Editing a nanobody against isoprenylcysteine carboxyl methyltransferase

The surface that this nanobody covered on isoprenylcysteine carboxyl methyltransferase was made of two helical stretches and an adjoining loop, with charged, polar and hydrophobic side chains lying close together. Nothing was measured in a lab: both the structures and the verdict on each design came from a prediction model.

The target sequence: MKARAFTPLLVGALVTQRLLELRHARQNERLARQAGATEHGRGHYPAIVLLHAAWLAGLLLEGRQSSQPINKPALATALALQVLRYKVMNDLGVYWNTRILIWPGAKRVEKGTYRFIRHPNYWVVMAELYVVPQIVQAHKTSLVGGTLNLLLLHFIRIPAEEKALRNYDQQA

The starting nanobody: EVQLVESGGGLVQTGDSLRLSCAASGSDISDYMMAWFRQAPGKQRELVARVARGYPPGYADFAKVRFTISRDTAKQTVYLQMSSLRPEDTAVYYCAVVTDDEIYWGQGTQVTVSS

This is the structural model for those sequences.
Amino acid sequence: MKARAFTPLLVGALVTQRLLELRHARQNERLARQAGATEHGRGHYPAIVLLHAAWLAGLLLEGRQSSQPINKPALATALALQVLRYKVMNDLGVYWNTRILIWPGAKRVEKGTYRFIRHPNYWVVMAELYVVPQIVQAHKTSLVGGTLNLLLLHFIRIPAEEKALRNYDQQA
Amino acid sequence: EVQLVESGGGLVQTGDSLRLSCAASGSDISDYMMAWFRQAPGKQRELVARVARGYPPGYADFAKVRFTISRDTAKQTVYLQMSSLRPEDTAVYYCAVVTDDEIYWGQGTQVTVSS
């Protein structure tokens, strides 16, 4: 199958997945707040949303222009990342969310993939941003979108989450 | 509007099992997240487990091995299977449904685990 023919299917599936996950995350947030969790670092959240929306737009526009076949190794890798995403959600349990939430007692999940990587959900998303566009030969979207997300994650998001945890520990 | 009725609580011994049920009426809850909370006297309400269609169930650390949340969409009912109960599990257990606009709560069911 040519990349241009697959691109609308891929983008449609991703948009559907992202909307369902956003609804799921919103419901998790509302439950978390009922258990006393508080949100932190929300000032940079719109930038994350915009980056991912721009990434999806770039994926659609660039992938539709390719007459090359789909990259089957990239597809296989992306499917493996979907399995890993599900496992990370399972390991994080009630703590999984798209926002920075600090729960009473500041508990962290210490099982599965989270035990070995401090922020496994961020790194899975990072890998997806690089790998998924390569399915449809969208190399510019992969490089630009992935690199910008890496910078945002490293310089802004992770430091904000770590700061929120330190501040909570000082109050406990 | 959604109305929730919990059942299955009671007095049990350490090590026993209980199954809590939460029956929903008033509207179809199949696409909403369902959850169990618990609150011991003088303590903050804590999330026990949650379940939503298409996602893995989420458990608090204390519940992960001993409790199982499940749902029967045909009956509009969510369950919490509790095993190996301990005195520290003594609490009022509440069912919740998270709609797009509101969270609906049941009245709660008392679970008391004696030594």
């Amino acid at each position: 199958m040519k990349a241009r023919a697959f691109t609308p299917l891929l983008v449609g599936a991703l948009v559907t997945q992202r909307l369902l996950e956003l609804r799921h995350a919103r419901q998790n947030e509302r439950l978390a707040r009922q258990a006393g969790a508080t949100e932190h670092g929300r000032g940079h959240y719109p930038a994350i949303v915009l980056l991912h929306a721009a990434w999806l737009a770039g994926l659609l526009l660039e992938g539709r222009q390719s007459s090359q076949p789909i990259n089957k190794p990239a597809l296989a890798t992306a499917l493996a990342l979907q399995v890993l995403r599900y496992k990370v959600m399972n390991d994080l349990g009630v703590y999984w969310n798209t926002r920075i939430l600090i729960w009473p007692g500041a508990k962290r999940v210490e099982k599965g993939t989270y035990r070995f990587i401090r922020h496994p959900n961020y790194w899975v998303v990072m890998a997806e941003l690089y790998v998924v566009p390569q399915i449809v030969q969208a190399h510019k979207t992969s490089l630009v979108g992935g690199t910008l997300n890496l910078l945002l994650l490293h310089f802004i998001r992770i430091p904000a989450e770590e700061k929120a945890l330190r501040n909570y520990d000082q109050q406990a | 509007e959604v109305q929730l009725v919990e059942s299955g609580g009671g007095l049990v011994q350490t090590g026993d099992s209980l199954r809590l049920s939460c029956a929903a009426s008033g509207s179809d809850i199949s696409d909403y997240m369902m959850a169990w909370f618990r609150q011991a006297p003088g303590k903050q309400r804590e999330l026990v487990a949650r379940v939503a269609r298409g996602y893995p169930p989420g458990y608090a650390d204390f519940a992960k091995v001993r409790f199982t949340i499940s749902r029967d969409t045909a009956k509009q009912t969510v369950y919490l299977q509790m095993s190996s109960l301990r005195p520290e599990d003594t609490a009022v257990y509440y069912c919740a449904v998270v709609t797009d606009d509101e969270i609906y709560w049941g009245q709660g069911t008392q679970v008391t685990v004696s030594s």

Numbering ran sequentially along each chain, without an antibody scheme. The target's first helix presented R23, H24, Q27, N28, R30, L31 and Q34 to the binder's CDR loops and nearby framework. Its second helix carried Y86, M89 and N90 and led into a loop containing G93, V94 and Y95, a region that mainly faced the binder's CDR2. A script chose the edits, all of them in the binder, and applied each set to the current lead, the best design up to that point.

1. The first design was G54F+Y55F, in CDR2. G54 had grazed target Y86, while Y55 had rested on target H24 and M89 and hydrogen bonded to the backbone of L20 and E21. The pair ranked better than the start and became the current lead. F54 now lay against target L20, and F55 against L20, E21, H24 and M89. Added nonpolar contact may have outweighed the lost hydrogen bonds, though neither edit was tested alone.

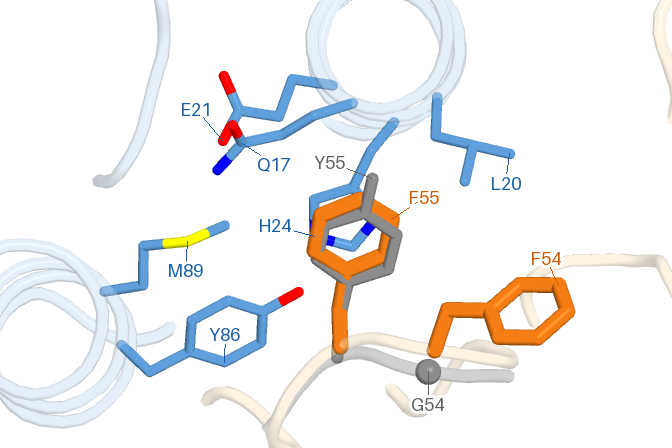
G54F+Y55F near target L20, E21, H24 and M89, with old side chains gray, new ones orange and target residues blue. The close-ups each come from a single predicted structure, whose polar contacts are dashed; the text counts only contacts that most of the models share.

2. In A35G+F55R+V98I, binder A35 had touched target L31, F55 had covered the patch around target H24 and M89, and V98 had met target Q27, R30 and L31. By the model, this design was far less likely to bind. No reliable pose emerged, so there were no new contacts to read. Putting a charge where a ring had packed was a plausible cause, as was reshaping the contact around target L31.

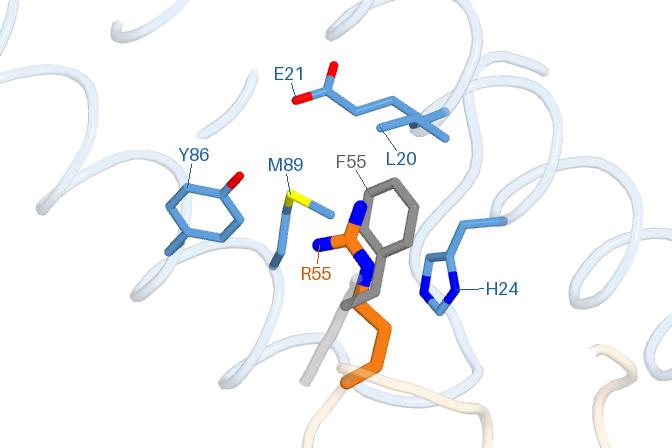
F55R beside target L20, E21, H24, Y86 and M89.

3. Next came M33E+F55P+P56G. M33 had lain along target H24, Q27, N28 and L31, F55 against target L20, E21, H24 and M89, and P56 against target Y86, M89 and N90. The set was predicted to be strongly deleterious, and the model could not place the binder with confidence. Removing the ring and shifting the proline may have distorted CDR2, while glutamate brought a charge close to the target's hydrophobic L31.

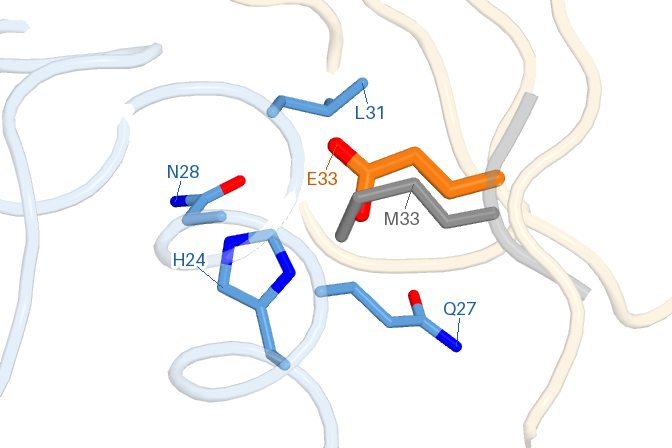
M33E among target H24, Q27, N28 and L31.

4. M33S+P56F+D100E involved all three CDRs. M33 had leaned on the target's first helix and P56 on its second, while D100 had formed a salt bridge with target R23 and a backbone hydrogen bond to R30. These edits were expected to help, and all were carried forward. S33 hydrogen bonded to target Q27, E100 kept the aspartate's interactions, and F56 only brushed target N90. Binder R50 also gained packing and a hydrogen bond with target H24, perhaps using room vacated by the methionine.

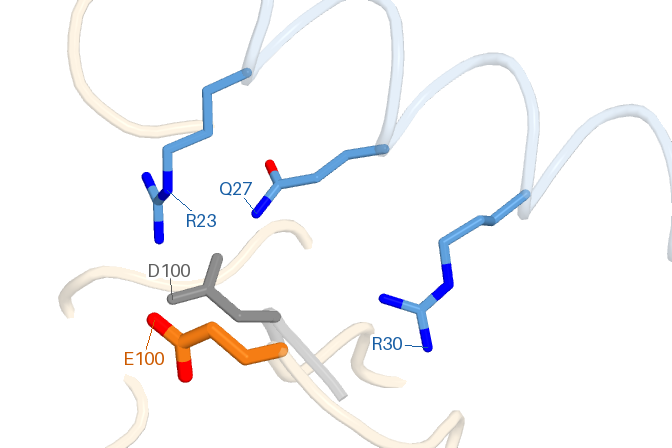
D100E with target R23, Q27 and R30.

5. A52G+F55R+G58M stayed within CDR2. A52 had made slight contact with target H24, and G58 with target G93 and V94, whereas F55 had sat on the patch around target H24 and M89. The design ranked far worse than the current lead and yielded no trustworthy structure. Arginine at binder position 55 was again a suspect, although its companions could have contributed.

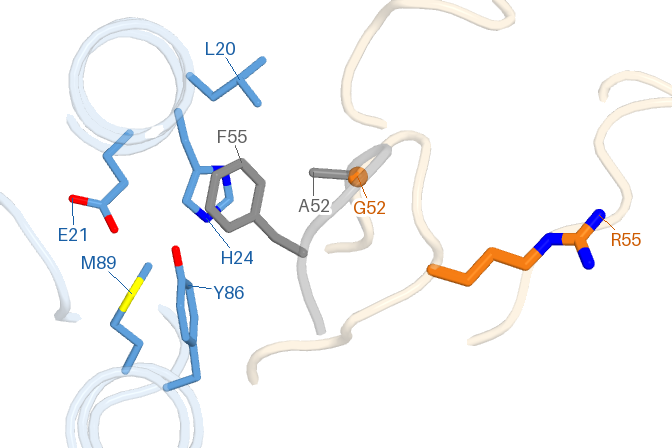
F55R+A52G laid onto the earlier design's pose, near target L20, E21, H24, Y86 and M89.

6. With F54S+F55R+G58L, the residues replaced were F54, by now only skimming target L20, F55 on target L20, E21, H24 and M89, and G58 at the edge of the target loop. The combination was expected to hurt badly. Its pose was too uncertain to interpret, but exchanging neighboring rings for polar side chains probably stripped CDR2 of useful nonpolar surface.

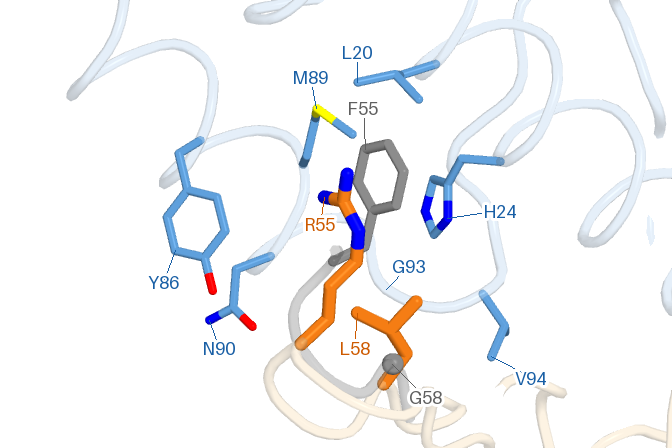
F55R+G58L near target H24, Y86, M89, G93 and V94.

7. F55Y+G58W changed the ring that had lain on target L20, E21, H24 and M89, and the glycine that had grazed target G93 and V94. The result was predicted to be neutral, so the current lead stood. Y55 settled on target H24, Y86, M89 and N90, and W58 covered G93, V94 and Y95. Elsewhere, binder S33 and F54 gained backbone hydrogen bonds, while binder D31, A35 and Q44 lost contacts. The gains and losses may have cancelled.

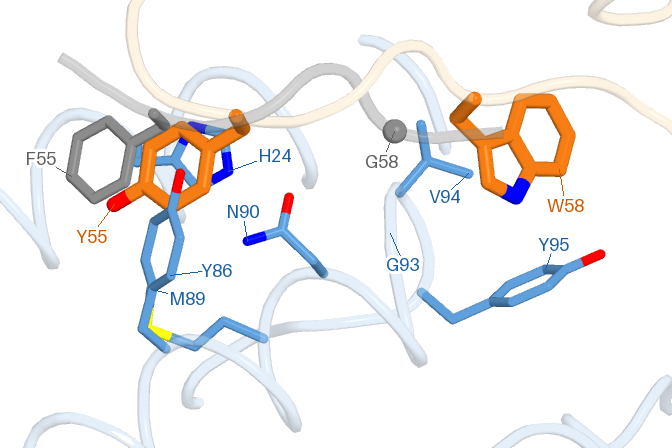
F55Y+G58W with target H24, Y86, M89, N90, G93, V94 and Y95.

8. Before R50Y+F56Y+D101A, R50 had hydrogen bonded to target H24, N28 and the backbone of G93, and had pressed against L31. F56 had brushed target N90, and the backbone of D101 had bonded to target R30. The model judged this design far less likely to bind and found no dependable pose. Losing R50 seemed the likeliest cause, since tyrosine cannot reproduce arginine's flexible reach and spread of hydrogen bond donors.

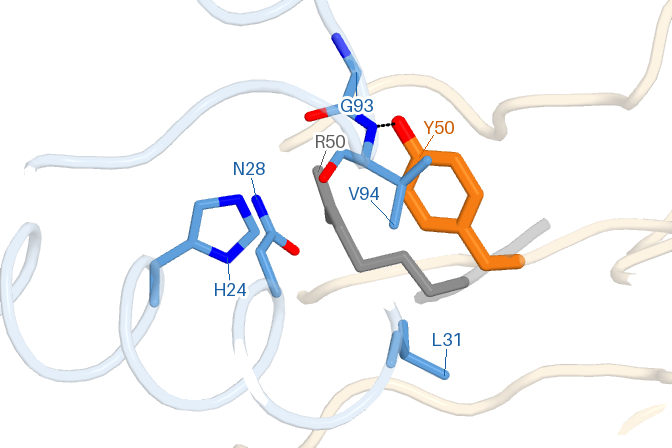
R50Y among target H24, N28, L31, G93 and V94.

9. D31S+Y32D altered CDR1, where the backbone of D31 had hydrogen bonded to target R23 and Y32 had only just reached the same arginine. The ranking was essentially unchanged, and the edits were not kept. S31 preserved the backbone bond, and D32 formed a salt bridge with target R23. That arginine already had a partner in binder E100, which may explain why another acid added little.

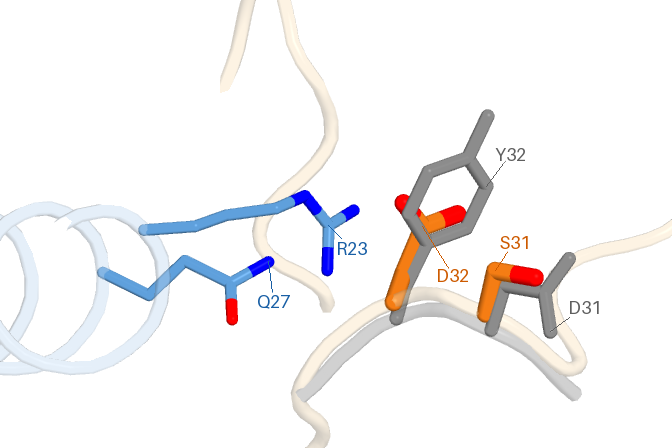
D31S+Y32D beside target R23 and Q27.

10. D31Y+G58K+I103P replaced the aspartate whose backbone had bonded to target R23, the glycine beside target G93 and V94, and the isoleucine resting on target R30 and Q34. It ranked far worse, with no convincing placement of the binder. Proline may have disturbed the backbone at the end of CDR3, or lysine may have suited the target loop poorly, but the effects could not be separated.

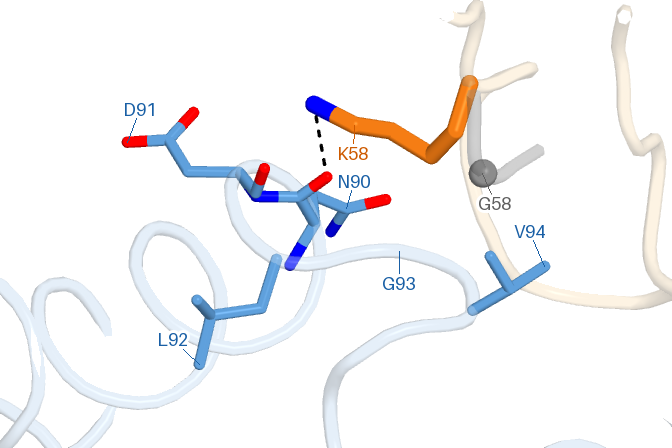
G58K near target N90, D91, L92, G93 and V94.

11. In G58I+Y59F+T99Q, G58 had lightly touched the target loop, Y59 had shared a main-chain hydrogen bond with target V94, and the backbone of T99 had bonded to target R30. The prediction was strongly deleterious, and the pose was unresolved. Backbone bonds do not require a particular side chain, so any harm to them would have been indirect, perhaps through the branched isoleucine shifting CDR2 against the loop.

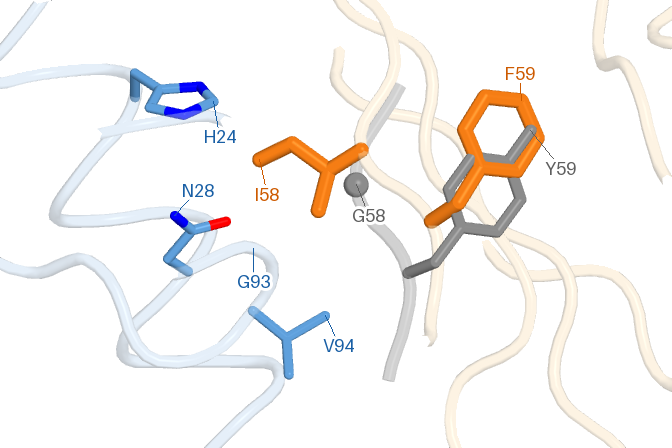
G58I+Y59F with target H24, N28, G93 and V94.

12. R53L+F56P+E100D restored two starting residues and changed R53, which had no lasting target contact. F56 had grazed target N90, and E100 had engaged target R23 and R30. This design ranked about level with the current lead, which was retained. P56 met target Y86 and D100 kept the salt bridge and backbone bond, while binder R50 lost its hydrogen bond to target H24. This hinted that M33S had mattered most in design 4, although R53L clouded the comparison.

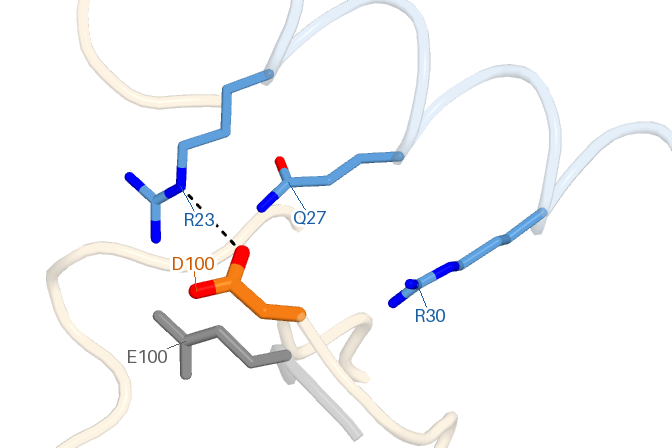
E100D beside target R23, Q27 and R30.

13. F56G+I103T acted on a ring at the margin of target N90 and an isoleucine lying against target R30 and Q34. The pair was expected to hurt. G56 still brushed target N90, but T103 kept only a faint contact with Q34, and binder R50 no longer packed against target N28. The smaller, more polar threonine probably covered the helix less well, though glycine might also have loosened CDR2.

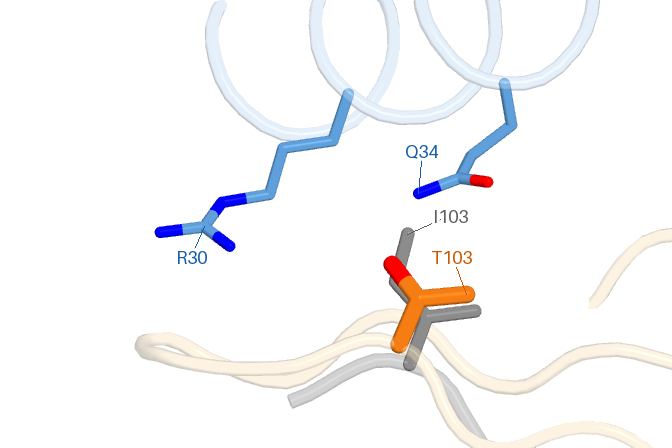
I103T next to target R30 and Q34.

14. For S33Y+F55R, the outgoing serine had hydrogen bonded to target Q27, and the phenylalanine had covered target L20, E21, H24 and M89. Binding became far less likely, by the model, and no pose could be trusted. Tyrosine may have crowded the first helix. Every design with arginine at binder position 55 had fallen steeply, whatever accompanied it, which implicated that edit without isolating it.

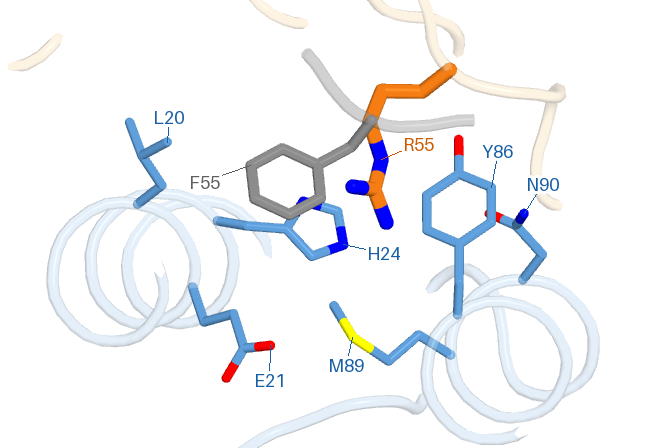
F55R among target L20, E21, H24, Y86, M89 and N90.

15. F55Y+G58W+V98A joined the pair from design 7 to an edit in CDR3. F55 had occupied the patch around target H24 and M89, G58 had skimmed the target loop, and V98 had contacted target Q27, R30 and L31. The set was predicted to be beneficial and became the current lead. Y55 and W58 made the same contacts as in design 7, A98 touched target Q27 and L31, and the backbone bond of binder D31 moved from target R23 to Q27. Since the pair alone had been neutral, V98A made the difference in this setting, possibly by letting the binder settle more comfortably with its larger CDR2 rings.

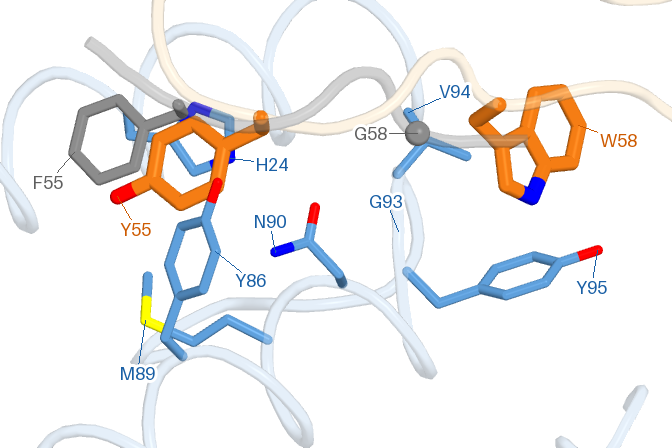
F55Y+G58W beside target H24, Y86, M89, N90, G93, V94 and Y95.

16. Then came R50M+E102M. In the current lead, R50 had hydrogen bonded to target N28 and lain against L31 and V94, while E102 had scarcely reached target R30. The design ranked far worse. M50 packed against target N28, L31 and V94 but made no hydrogen bond, and binder F54 and E100 lost their bonds to target Y86 and Q27, respectively. Given how peripheral E102 had been, the likelier reading was that packing could not replace the arginine's polar tip.

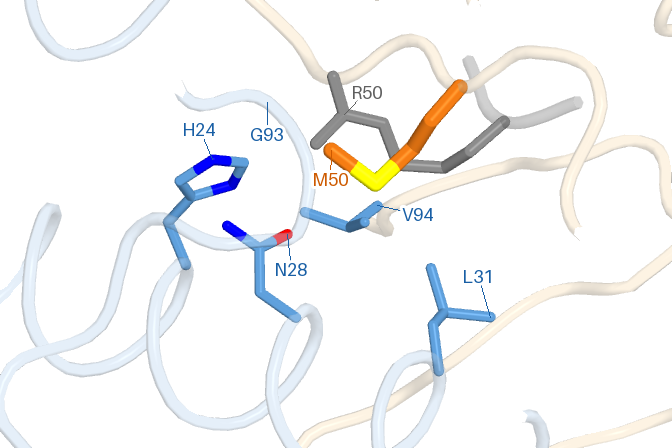
R50M with target H24, N28, L31, G93 and V94.

17. Y55K+T99L+D101E replaced the tyrosine on target H24, Y86, M89 and N90, a threonine loosely touching target R26, Q27 and R30, and an aspartate whose backbone had bonded to target R30. These edits were expected to hurt severely, and the model offered no credible pose. Lysine at binder position 55 echoed the arginine designs, again suggesting that a flexible cation was a poor substitute for a ring.

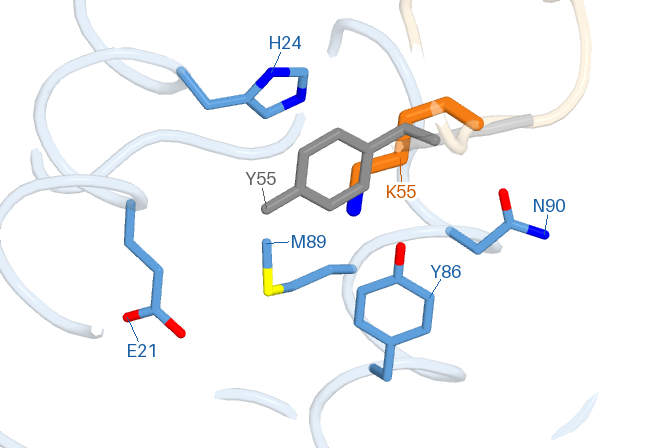
Y55K near target E21, H24, Y86, M89 and N90.

18. In S33D+Y55L+D101S, S33 had hydrogen bonded to target Q27, Y55 had spanned target H24 and the second helix, and D101 had held target R30 through its backbone. The combination was predicted to be strongly deleterious. D33 bonded to target H24 and kept the backbone bond to Q27, S101 kept the bond to R30, and L55 retained the tyrosine's partners except M89. The side-chain bonds from binder positions 33 and 100 to target Q27 disappeared. Those losses may have contributed, but the contacts did not fully explain so large a fall.

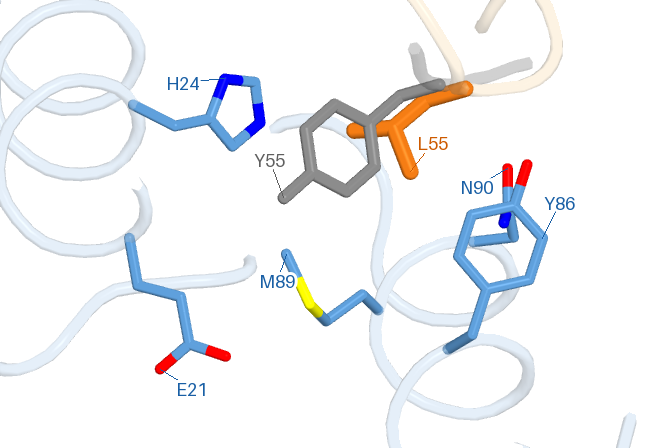
Y55L beside target E21, H24, Y86, M89 and N90.

The best design overall was design 15, which differed from the start by M33S+G54F+P56F+G58W+V98A+D100E, with position 55 back at tyrosine. It ranked far better than the starting nanobody, and its interface was predicted with confidence.

Its sequence: EVQLVESGGGLVQTGDSLRLSCAASGSDISDYSMAWFRQAPGKQRELVARVARFYFPWYADFAKVRFTISRDTAKQTVYLQMSSLRPEDTAVYYCAVATEDEIYWGQGTQVTVSS

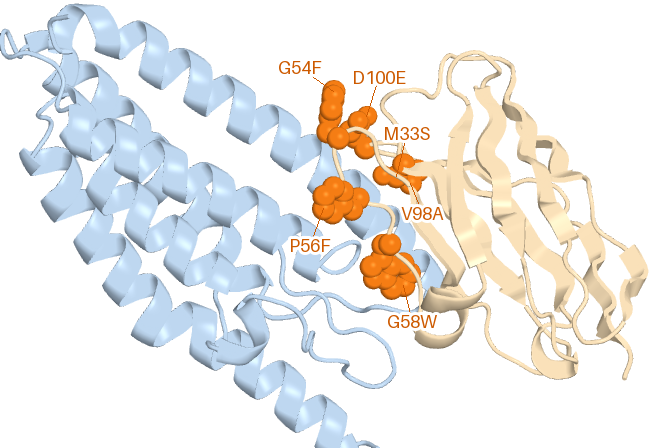
The whole final complex, with the target pale blue, the binder pale orange and the side chains that differ from the start as orange spheres.

Taken together, the predictions favored an aromatic residue, phenylalanine or tyrosine, at binder position 55 against target H24 and M89, and arginine at binder position 50, bonding to target N28 while lying across L31. Facing target Q27, they favored small side chains: serine at binder position 33 and, alongside Y55 and W58, alanine at 98. Either aspartate or glutamate at binder position 100 served for the salt bridge with target R23. The CDR3 backbone held target R30, and the binder's hydrophobic F37, I103 and W105 covered target Q34. Tryptophan at binder position 58 fitted over the target loop, though it showed no benefit without V98A, and binder positions 31, 32, 53 and 56 tolerated some change.

The predictions disfavored designs that lost the ring at binder position 55, replaced R50, put an acid or a bulky ring at 33, or exchanged I103 for threonine or proline. Each of those edits came with others, so these cautions rested on recurring patterns and were not established one edit at a time.